Student: The target is a secreted salivary gland peptide from Ixodidae: MVDNSSDVFSLLKKICTLQEERAYTYRLFEEGHKIYLSTGPNYDFPTFRELVCEVTQEFKRISAGMVDIERRLRSDCNAAHLADYVRALLDEEKVKLELTARLQLAKQDLLDNPDEHKNQADVVTMKKR

The starting binder is a nanobody, numbered sequentially: QVQLVESGGGLVQAGGSLRLSCGASGTISRLISMGWYRQASGKQRELVASITFGGTIYYADSVKGRFTISRDNAKNTVYLQMNSLKPEDTAVYYCKALILSDGKLGIYWGQGTQVTVSS

Structure prediction before any mutation:
């Protein structure tokens, strides 16, 4: 067995752990958003903002861990192909987070403005703001 | 209903140690984050240390290297180990938690525990 293989195995296990934590973090984020929407029409935004802050810190920690693993695979383990896969995962995670945030905003907009679609021309100027 | 209860405060000589505990009681689905704040007489409440559900820890610069925050998820309890205490650490220490419970998301504060460090 090669020491390089043992180091890579350890890093792959850390990737799995970080991805499990990411999945849990998304589930929490979505559950909290669902609860927030249920507080309408007097939305409890301050409490939801606290959740967003905590979730954001966790996503940042997870991403930083993945970046460190990418660096170690590339520099310390001479495993550039595996490091490239980690970078691809990081890029996918960024896109997913952005889409998640956009969906949340769209869901709230739909709940708050159910009649908006009846007067699209009149509303377009207000939405550009 | 969720309640936060602090304990472990008291009077201690400079250079001494105290360990604060904050337990969350009631029906709790998830303890999302917990932290310690302090408020000295005549001053604004300040964040001392916090820990997230994923174990991300923050310390104020004034306490780094001296204080250690930890949590026991099974007991829904957070601890603050305070070492090398200084008179400047004298304050009321408050526990804060963000909790998801029974389909509700809420911010909770304890009643506070006094820490007094004599010179």
């Amino acid at each position: 067995m090669v020491d390089n293989s043992s180091d890579v195995f350890s890093l792959l296990k850390k990737i799995c752990t970080l991805q499990e934590e990411r999945a849990y973090t998304y589930r929490l984020f979505e559950e909290g958003h669902k609860i927030y929407l249920s507080t309408g029409p007097n939305y409890d935004f301050p409490t939801f903002r606290e959740l967003v802050c905590e979730v954001t810190q966790e996503f940042k920690r997870i991403s930083a861990g993945m970046v460190d693993i990418e660096r170690r695979l590339r520099s310390d383990c001479n495993a550039a192909h595996l490091a490239d896969y980690v970078r691809a995962l990081l890029d996918e995670e960024k896109v997913k987070l952005e889409l998640t945030a956009r969906l949340q905003l769209a869901k709230q907009d739909l709940l708050d403005n159910p009649d908006e679609h009846k007067n699209q021309a009149d509303v377009v100027t207000m939405k550009k703001r | 209903q969720v309640q936060l209860v602090e304990s472990g405060g008291g009077l201690v000589q400079a250079g001494g140690s105290l360990r604060l505990s904050c337990g969350a009681s009631g029906t709790i689905s998830r303890l999302i984050s917990m932290g310690w704040y302090r408020q000295a007489s005549g001053k604004q409440r300040e964040l001392v240390a916090s820990i997230t559900f994923g174990g991300t820890i923050y310390y104020a610069d004034s306490v780094k290297g001296r204080f250690t925050i930890s949590r026991d998820n099974a007991k829904n309890t957070v601890y603050l180990q305070m070492n090398s205490l200084k008179p400047e650490d004298t304050a009321v220490y408050y526990c804060k938690a963000l909790i998801l419970s029974d389909g509700k998301l809420g911010i909770y504060w304890g009643q506070g525990t006094q820490v007094t460090v004599s010179s």

Tutor: Every structure and every effect on binding here is predicted by computation, and none is measured.

Student: How is predicted binding affected by Gly54→Pro in the binder's CDR2?

Tutor: Negatively. Glycine only grazes the target's Glu58 and Arg61, while proline rests against Glu21 and Glu58. However, the binder's neighboring Phe53 loses contact with target Thr25, Leu28 and Glu58. Proline's rigid backbone may pull that ring out of place.

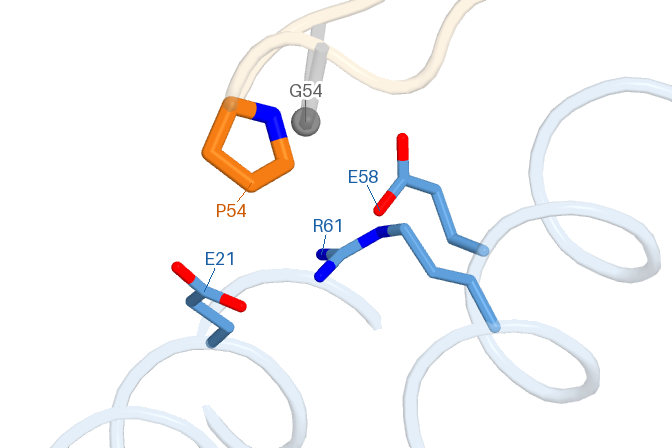
Gly54→Pro beside target Glu21, Glu58 and Arg61, with the old side chain gray, the new one orange and target residues blue. These views use one predicted model apiece and draw its polar contacts as dashes; only those that persist from model to model count as bonds in the text.

Student: Is Lys96→His with Leu100→Arg, both in CDR3, likely to strengthen binding?

Tutor: No, it probably weakens it greatly. In the parent, Lys96 forms a salt bridge with target Glu50, and Leu100 lies against target Glu31 and Ile35. The mutant has no reliable modelled pose, so its contacts are unknown. Either losing lysine's charge or putting a charge at 100 could be responsible.

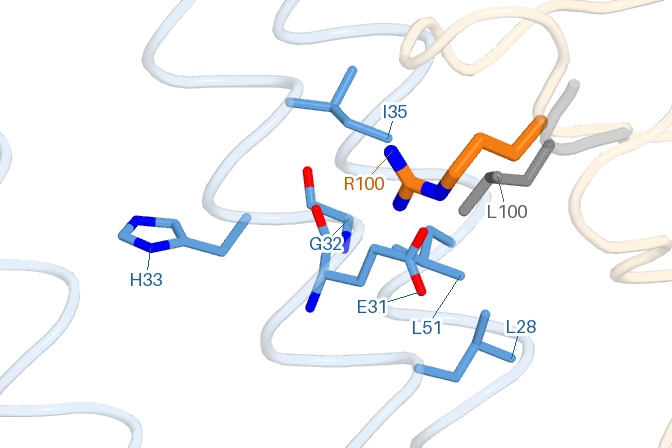
Leu100→Arg overlaid on the parent's pose, near target Leu28, Glu31 and Ile35.

Student: Sort Phe53→Tyr plus Ile107→Phe by prediction: stronger binder, weaker binder, or no change.

Tutor: Weaker binder, by a wide margin. The parent's Phe53 nestles among target Tyr24, Thr25, Leu28 and Glu58, and Ile107 in CDR3 meets target Thr47 and Glu50. Both mutations add bulk, which may crowd the interface, but without a trustworthy pose neither can be singled out.

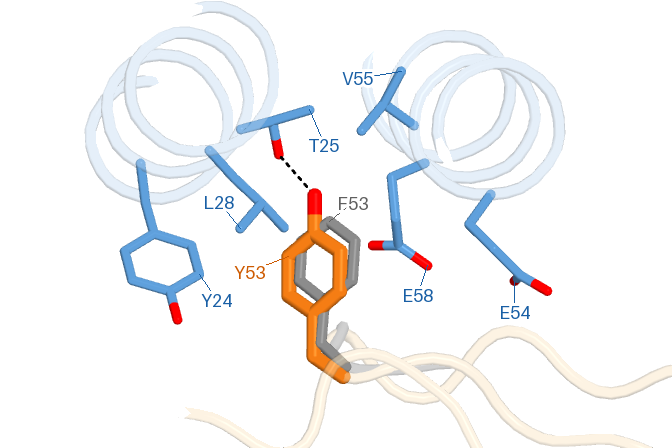
Phe53→Tyr among target Tyr24, Thr25, Leu28 and Glu58.

Student: Tell me whether Tyr58→Thr with Leu98→Ile should bind better or worse than the parent.

Tutor: Better, as predicted. In CDR2, Tyr58 has no consistent target contact, whereas the smaller threonine hydrogen-bonds to target Gln57. In CDR3, isoleucine at 98 keeps leucine's contact with target Glu50 and trades Leu51 for Glu54. Either change could supply the gain, and both go into the new parent.

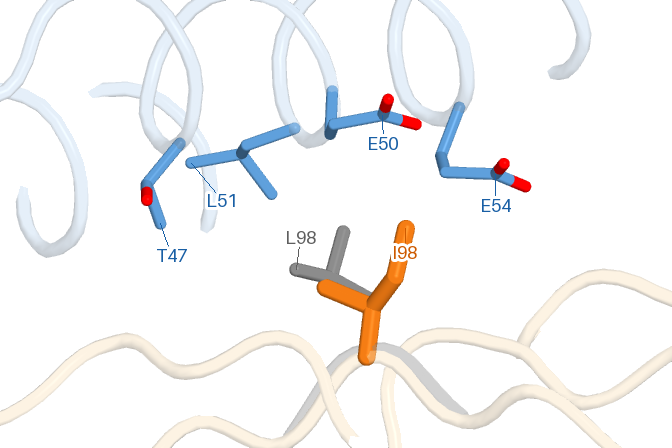
Leu98→Ile beside target Glu50, Leu51 and Glu54.

Student: Evaluate the effect of Lys104→Arg and Ile107→Leu on predicted affinity.

Tutor: Predicted affinity decreases. Lysine and arginine at CDR3 position 104 both just brush target Ile35. At 107, leucine holds on to target Glu50 but loses Thr47, perhaps because it branches farther from the backbone. That makes Leu107 the likelier cause, though the pair isn't separated.

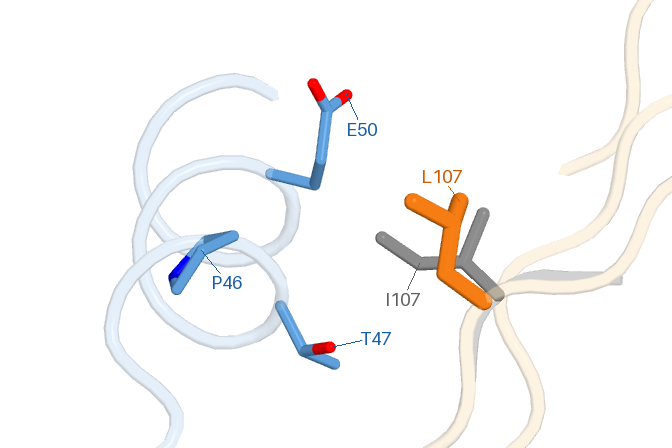
Ile107→Leu near target Pro46, Thr47 and Glu50.

Student: Before I order Leu100→Lys, is it expected to hurt binding?

Tutor: Yes, predicted binding suffers badly, and no dependable pose emerges. Lysine might seem a natural partner for target Glu31, but the parent's leucine lies against both that residue and hydrophobic Ile35. This spot seems to need nonpolar packing more than an opposite charge.

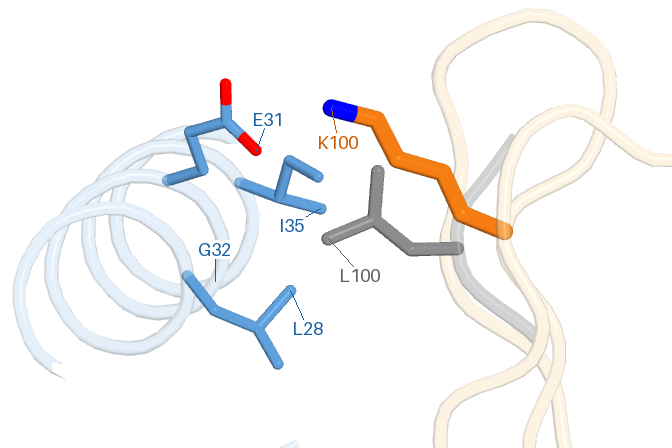
Leu100→Lys overlaid on the parent's pose, near target Leu28, Glu31 and Ile35.

Student: How does modelled binding respond to Arg30→His with Thr56→His?

Tutor: It doesn't, really. In CDR1, Arg30's salt bridge to target Glu31 gives way to a hydrogen bond with Tyr24 and packing against Tyr24 and Leu28. In CDR2, Thr56's hydrogen bonds to target Glu58 and Arg61 give way to one with Gln57, plus packing against Gln57 and Arg61. The binder's Gly54 and Gly55 gain backbone bonds to target Glu58, while its Thr58 loses the bond to Gln57. Gains and losses seem to cancel, and the parent stays.

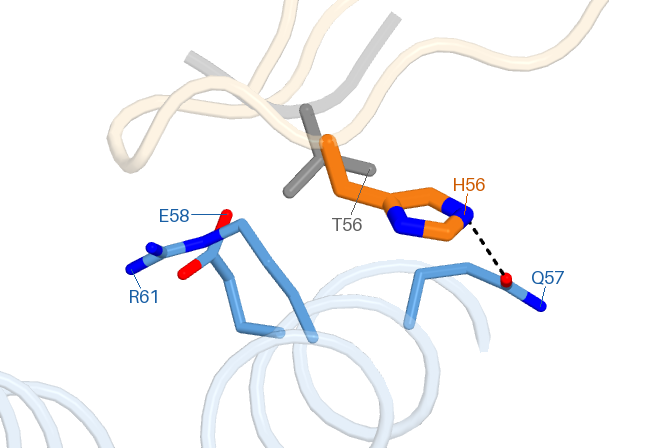
Thr56→His beside target Gln57, Glu58 and Arg61.

Student: Is Leu105→Phe in CDR3 likely to strengthen binding?

Tutor: No, it probably weakens it. Leucine sits against target Thr47 and Leu51. Phenylalanine keeps Leu51 and reaches Leu28, Glu31, Gly32 and Ile35, but leaves Thr47. Meanwhile, the binder's Leu100 loses target Ile35, and its Ile32 loses target Glu54. The ring appears to gain contacts at its neighbors' expense.

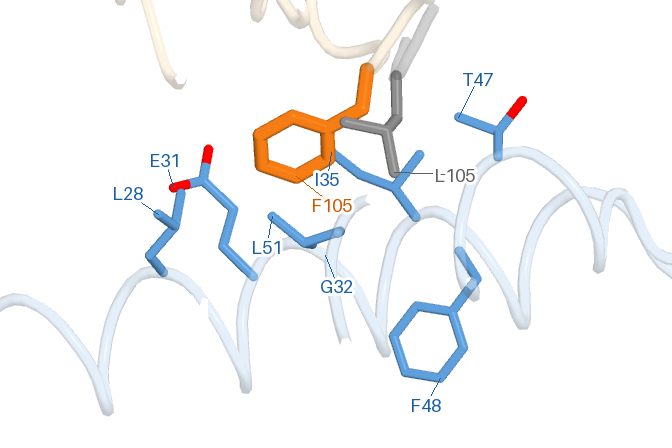
Leu105→Phe among target Leu28, Glu31, Ile35, Thr47 and Leu51.

Student: Where do the predictions put Thr52→Ile plus Ile107→Val: stronger, weaker, or no change?

Tutor: Weaker. Thr52 in CDR2 touches target Gln57 and hydrogen-bonds to Glu58. Isoleucine lies against target Glu54 and Glu58 but has no hydroxyl to make that bond. Valine at 107 keeps target Thr47 and Glu50. The lost bond is the more obvious suspect, although the shorter valine could contribute.

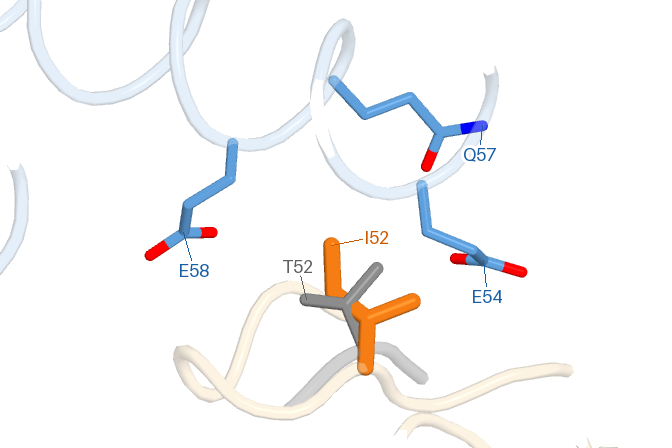
Thr52→Ile beside target Glu54, Gln57 and Glu58.

Student: With Leu100→Arg alone, is binding expected to be better or worse than the parent's?

Tutor: Far worse, in the prediction, and again the pose is unreliable. Arginine thus does harm without any mutation at 96. Like lysine, it puts a long, charged side chain where leucine meets target Glu31 and Ile35, which supports a need for hydrophobic contact there.

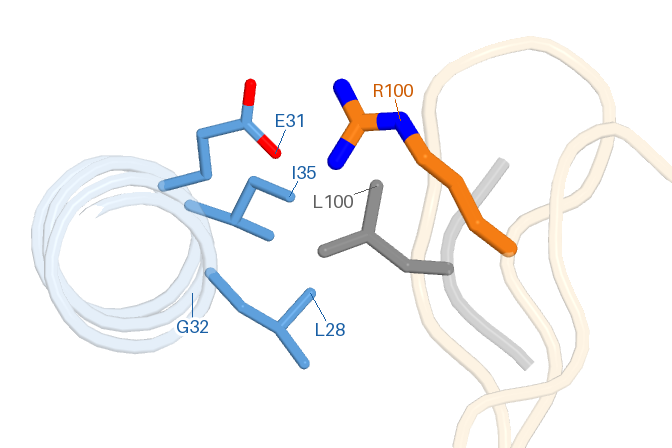
Leu100→Arg overlaid on the parent's pose, beside target Glu31, Gly32 and Ile35.

Student: Evaluate the effect of Gly54→Leu on computed affinity.

Tutor: Computed affinity increases. Where glycine hardly reaches the target, leucine packs against Glu21 and Glu58, whose side chains have nonpolar stems. Proline reaches the same pair, but with leucine the binder's Phe53 keeps its contacts and adds target Glu54. Leucine apparently fills the space without straining the loop, and this mutant becomes the parent.

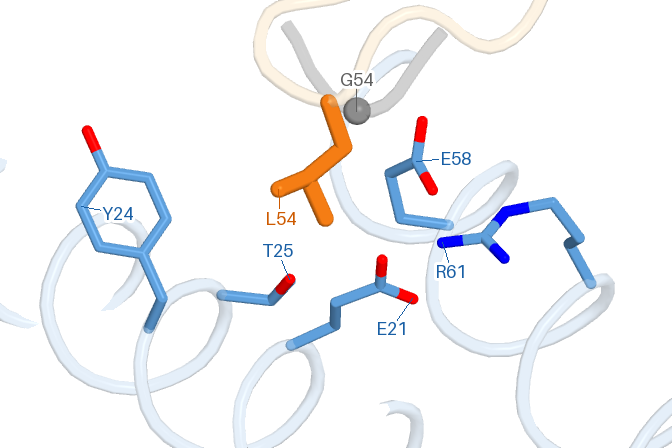
Gly54→Leu near target Glu21, Tyr24, Glu58 and Arg61.

Student: Before Thr56→Ile goes on the order sheet, is it predicted to hurt binding?

Tutor: Yes, predicted binding suffers greatly. Isoleucine touches target Gln57, Glu58 and Arg61, but cannot make threonine's hydrogen bonds to the last two. Elsewhere, the binder's Ser33 bonds to target Glu54, its Leu54 backbone bonds to target Glu58, and its Phe53 reaches target Val55. Even so, leaving charged residues beside a nonpolar group probably costs more.

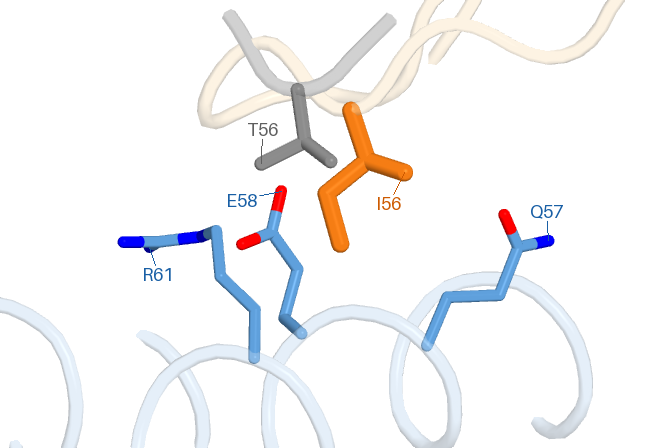
Thr56→Ile beside target Gln57, Glu58 and Arg61.

Student: How is predicted binding affected by Thr56→Phe?

Tutor: Negatively. The ring rests against target Arg61, but threonine's hydrogen bonds disappear, as does the bond from binder Thr58 to target Gln57. Position 56 seems to want a hydrogen-bonding side chain, which histidine also provides. The contacts don't explain why isoleucine loses more than phenylalanine.

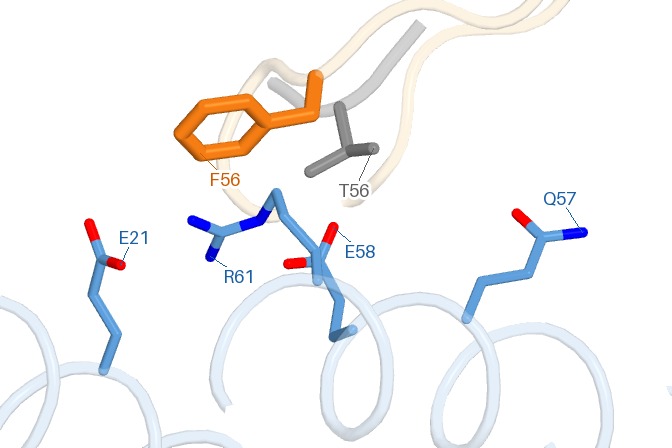
Thr56→Phe near target Gln57, Glu58 and Arg61.

Student: Is Phe53→Tyr by itself likely to strengthen binding?

Tutor: No, it's probably neutral, so the parent stays. Tyrosine keeps target Tyr24, Thr25, Leu28 and Glu58 and adds a hydrogen bond to Thr25. It loses target Glu54, though, and the binder's Arg30 slips off target Leu28. This tolerance points toward Ile107→Phe as the trouble in the earlier pair, although the parent has since changed.

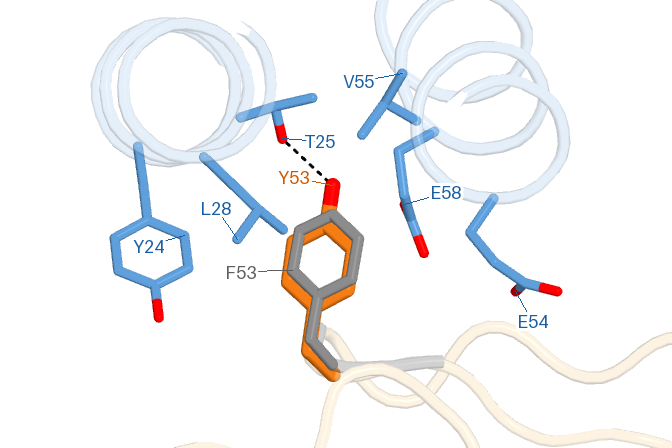
Phe53→Tyr among target Tyr24, Thr25, Leu28, Glu54 and Glu58.

Student: Sort Leu100→Ile into a predicted bin: stronger binder, weaker binder, or no change.

Tutor: Stronger binder. Isoleucine meets target Glu31 and Ile35 just as leucine does. The additions come elsewhere, with binder Ile32 reaching target Leu51 and binder Phe53 reaching target Val55. A reshaped side chain that is still hydrophobic may let the nanobody settle more snugly. This becomes the parent.

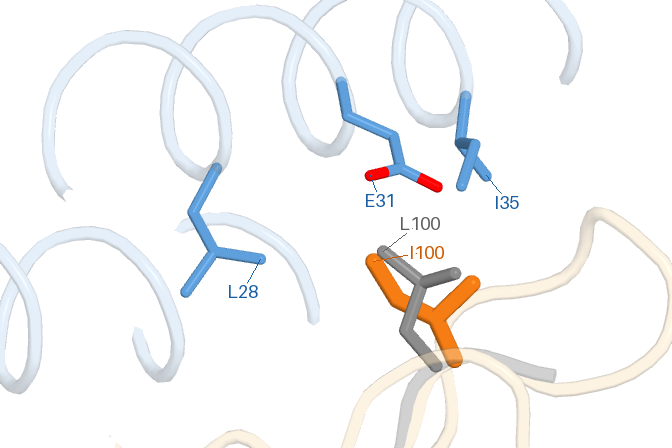
Leu100→Ile beside target Leu28, Glu31 and Ile35.

Student: Tell me whether Phe53→Ile should leave binding better or worse than the parent's.

Tutor: Worse, by prediction. Phenylalanine spans target Tyr24, Thr25, Leu28, Glu54, Val55 and Glu58, while isoleucine retains only Tyr24. Binder Ser33 gains a hydrogen bond to target Glu54 and binder Leu54 reaches target Tyr24, but these apparently cannot replace a broad aromatic ring.

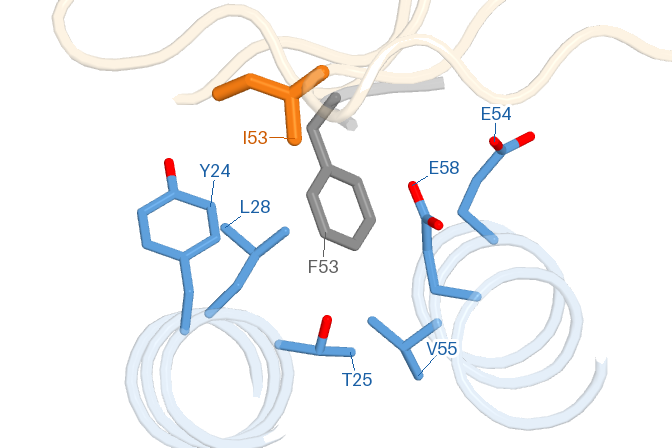
Phe53→Ile among target Tyr24, Thr25, Leu28, Glu54, Val55 and Glu58.

Student: Which design comes out best overall?

Tutor: The one carrying Gly54→Leu, Tyr58→Thr, Leu98→Ile and Leu100→Ile. It is predicted to bind far better than the starting nanobody, with a confidently modelled interface. Its sequence is: QVQLVESGGGLVQAGGSLRLSCGASGTISRLISMGWYRQASGKQRELVASITFLGTITYADSVKGRFTISRDNAKNTVYLQMNSLKPEDTAVYYCKAIIISDGKLGIYWGQGTQVTVSS

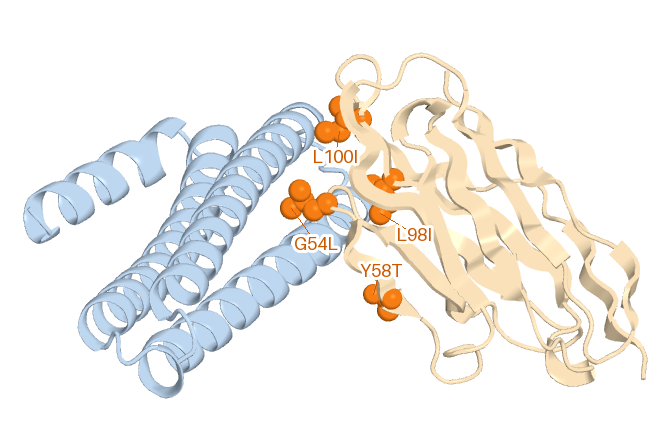
The whole final complex, with the target pale blue, the binder pale orange and the side chains that differ from the start as orange spheres.

Student: What does this target want from a binder?

Tutor: The predictions favor close nonpolar packing against its helices, with hydrogen bonds where its charged groups are close. In CDR2, they favor an aromatic ring at 53, covering the target patch around Tyr24 and Leu28, and leucine at 54 against target Glu21 and Glu58. Threonines suit 52, 56 and 58, bonding to target Gln57, Glu58 and Arg61, though the evidence for 52 and 58 comes from paired mutations.

In CDR3, they favor aliphatic side chains: isoleucine at 100 against target Glu31 and Ile35, leucine at 105 against Thr47 and Leu51, and, less certainly, isoleucines at 98 and 107 by Glu50. The best design also keeps salt bridges from binder Arg30 to target Glu31 and from binder Lys96 to target Glu50, though neither is tested alone.

The predictions argue against a positive charge at binder position 100, nonpolar replacements at 56, proline at 54, losing the ring at 53, and adding a ring at 105 or probably 107.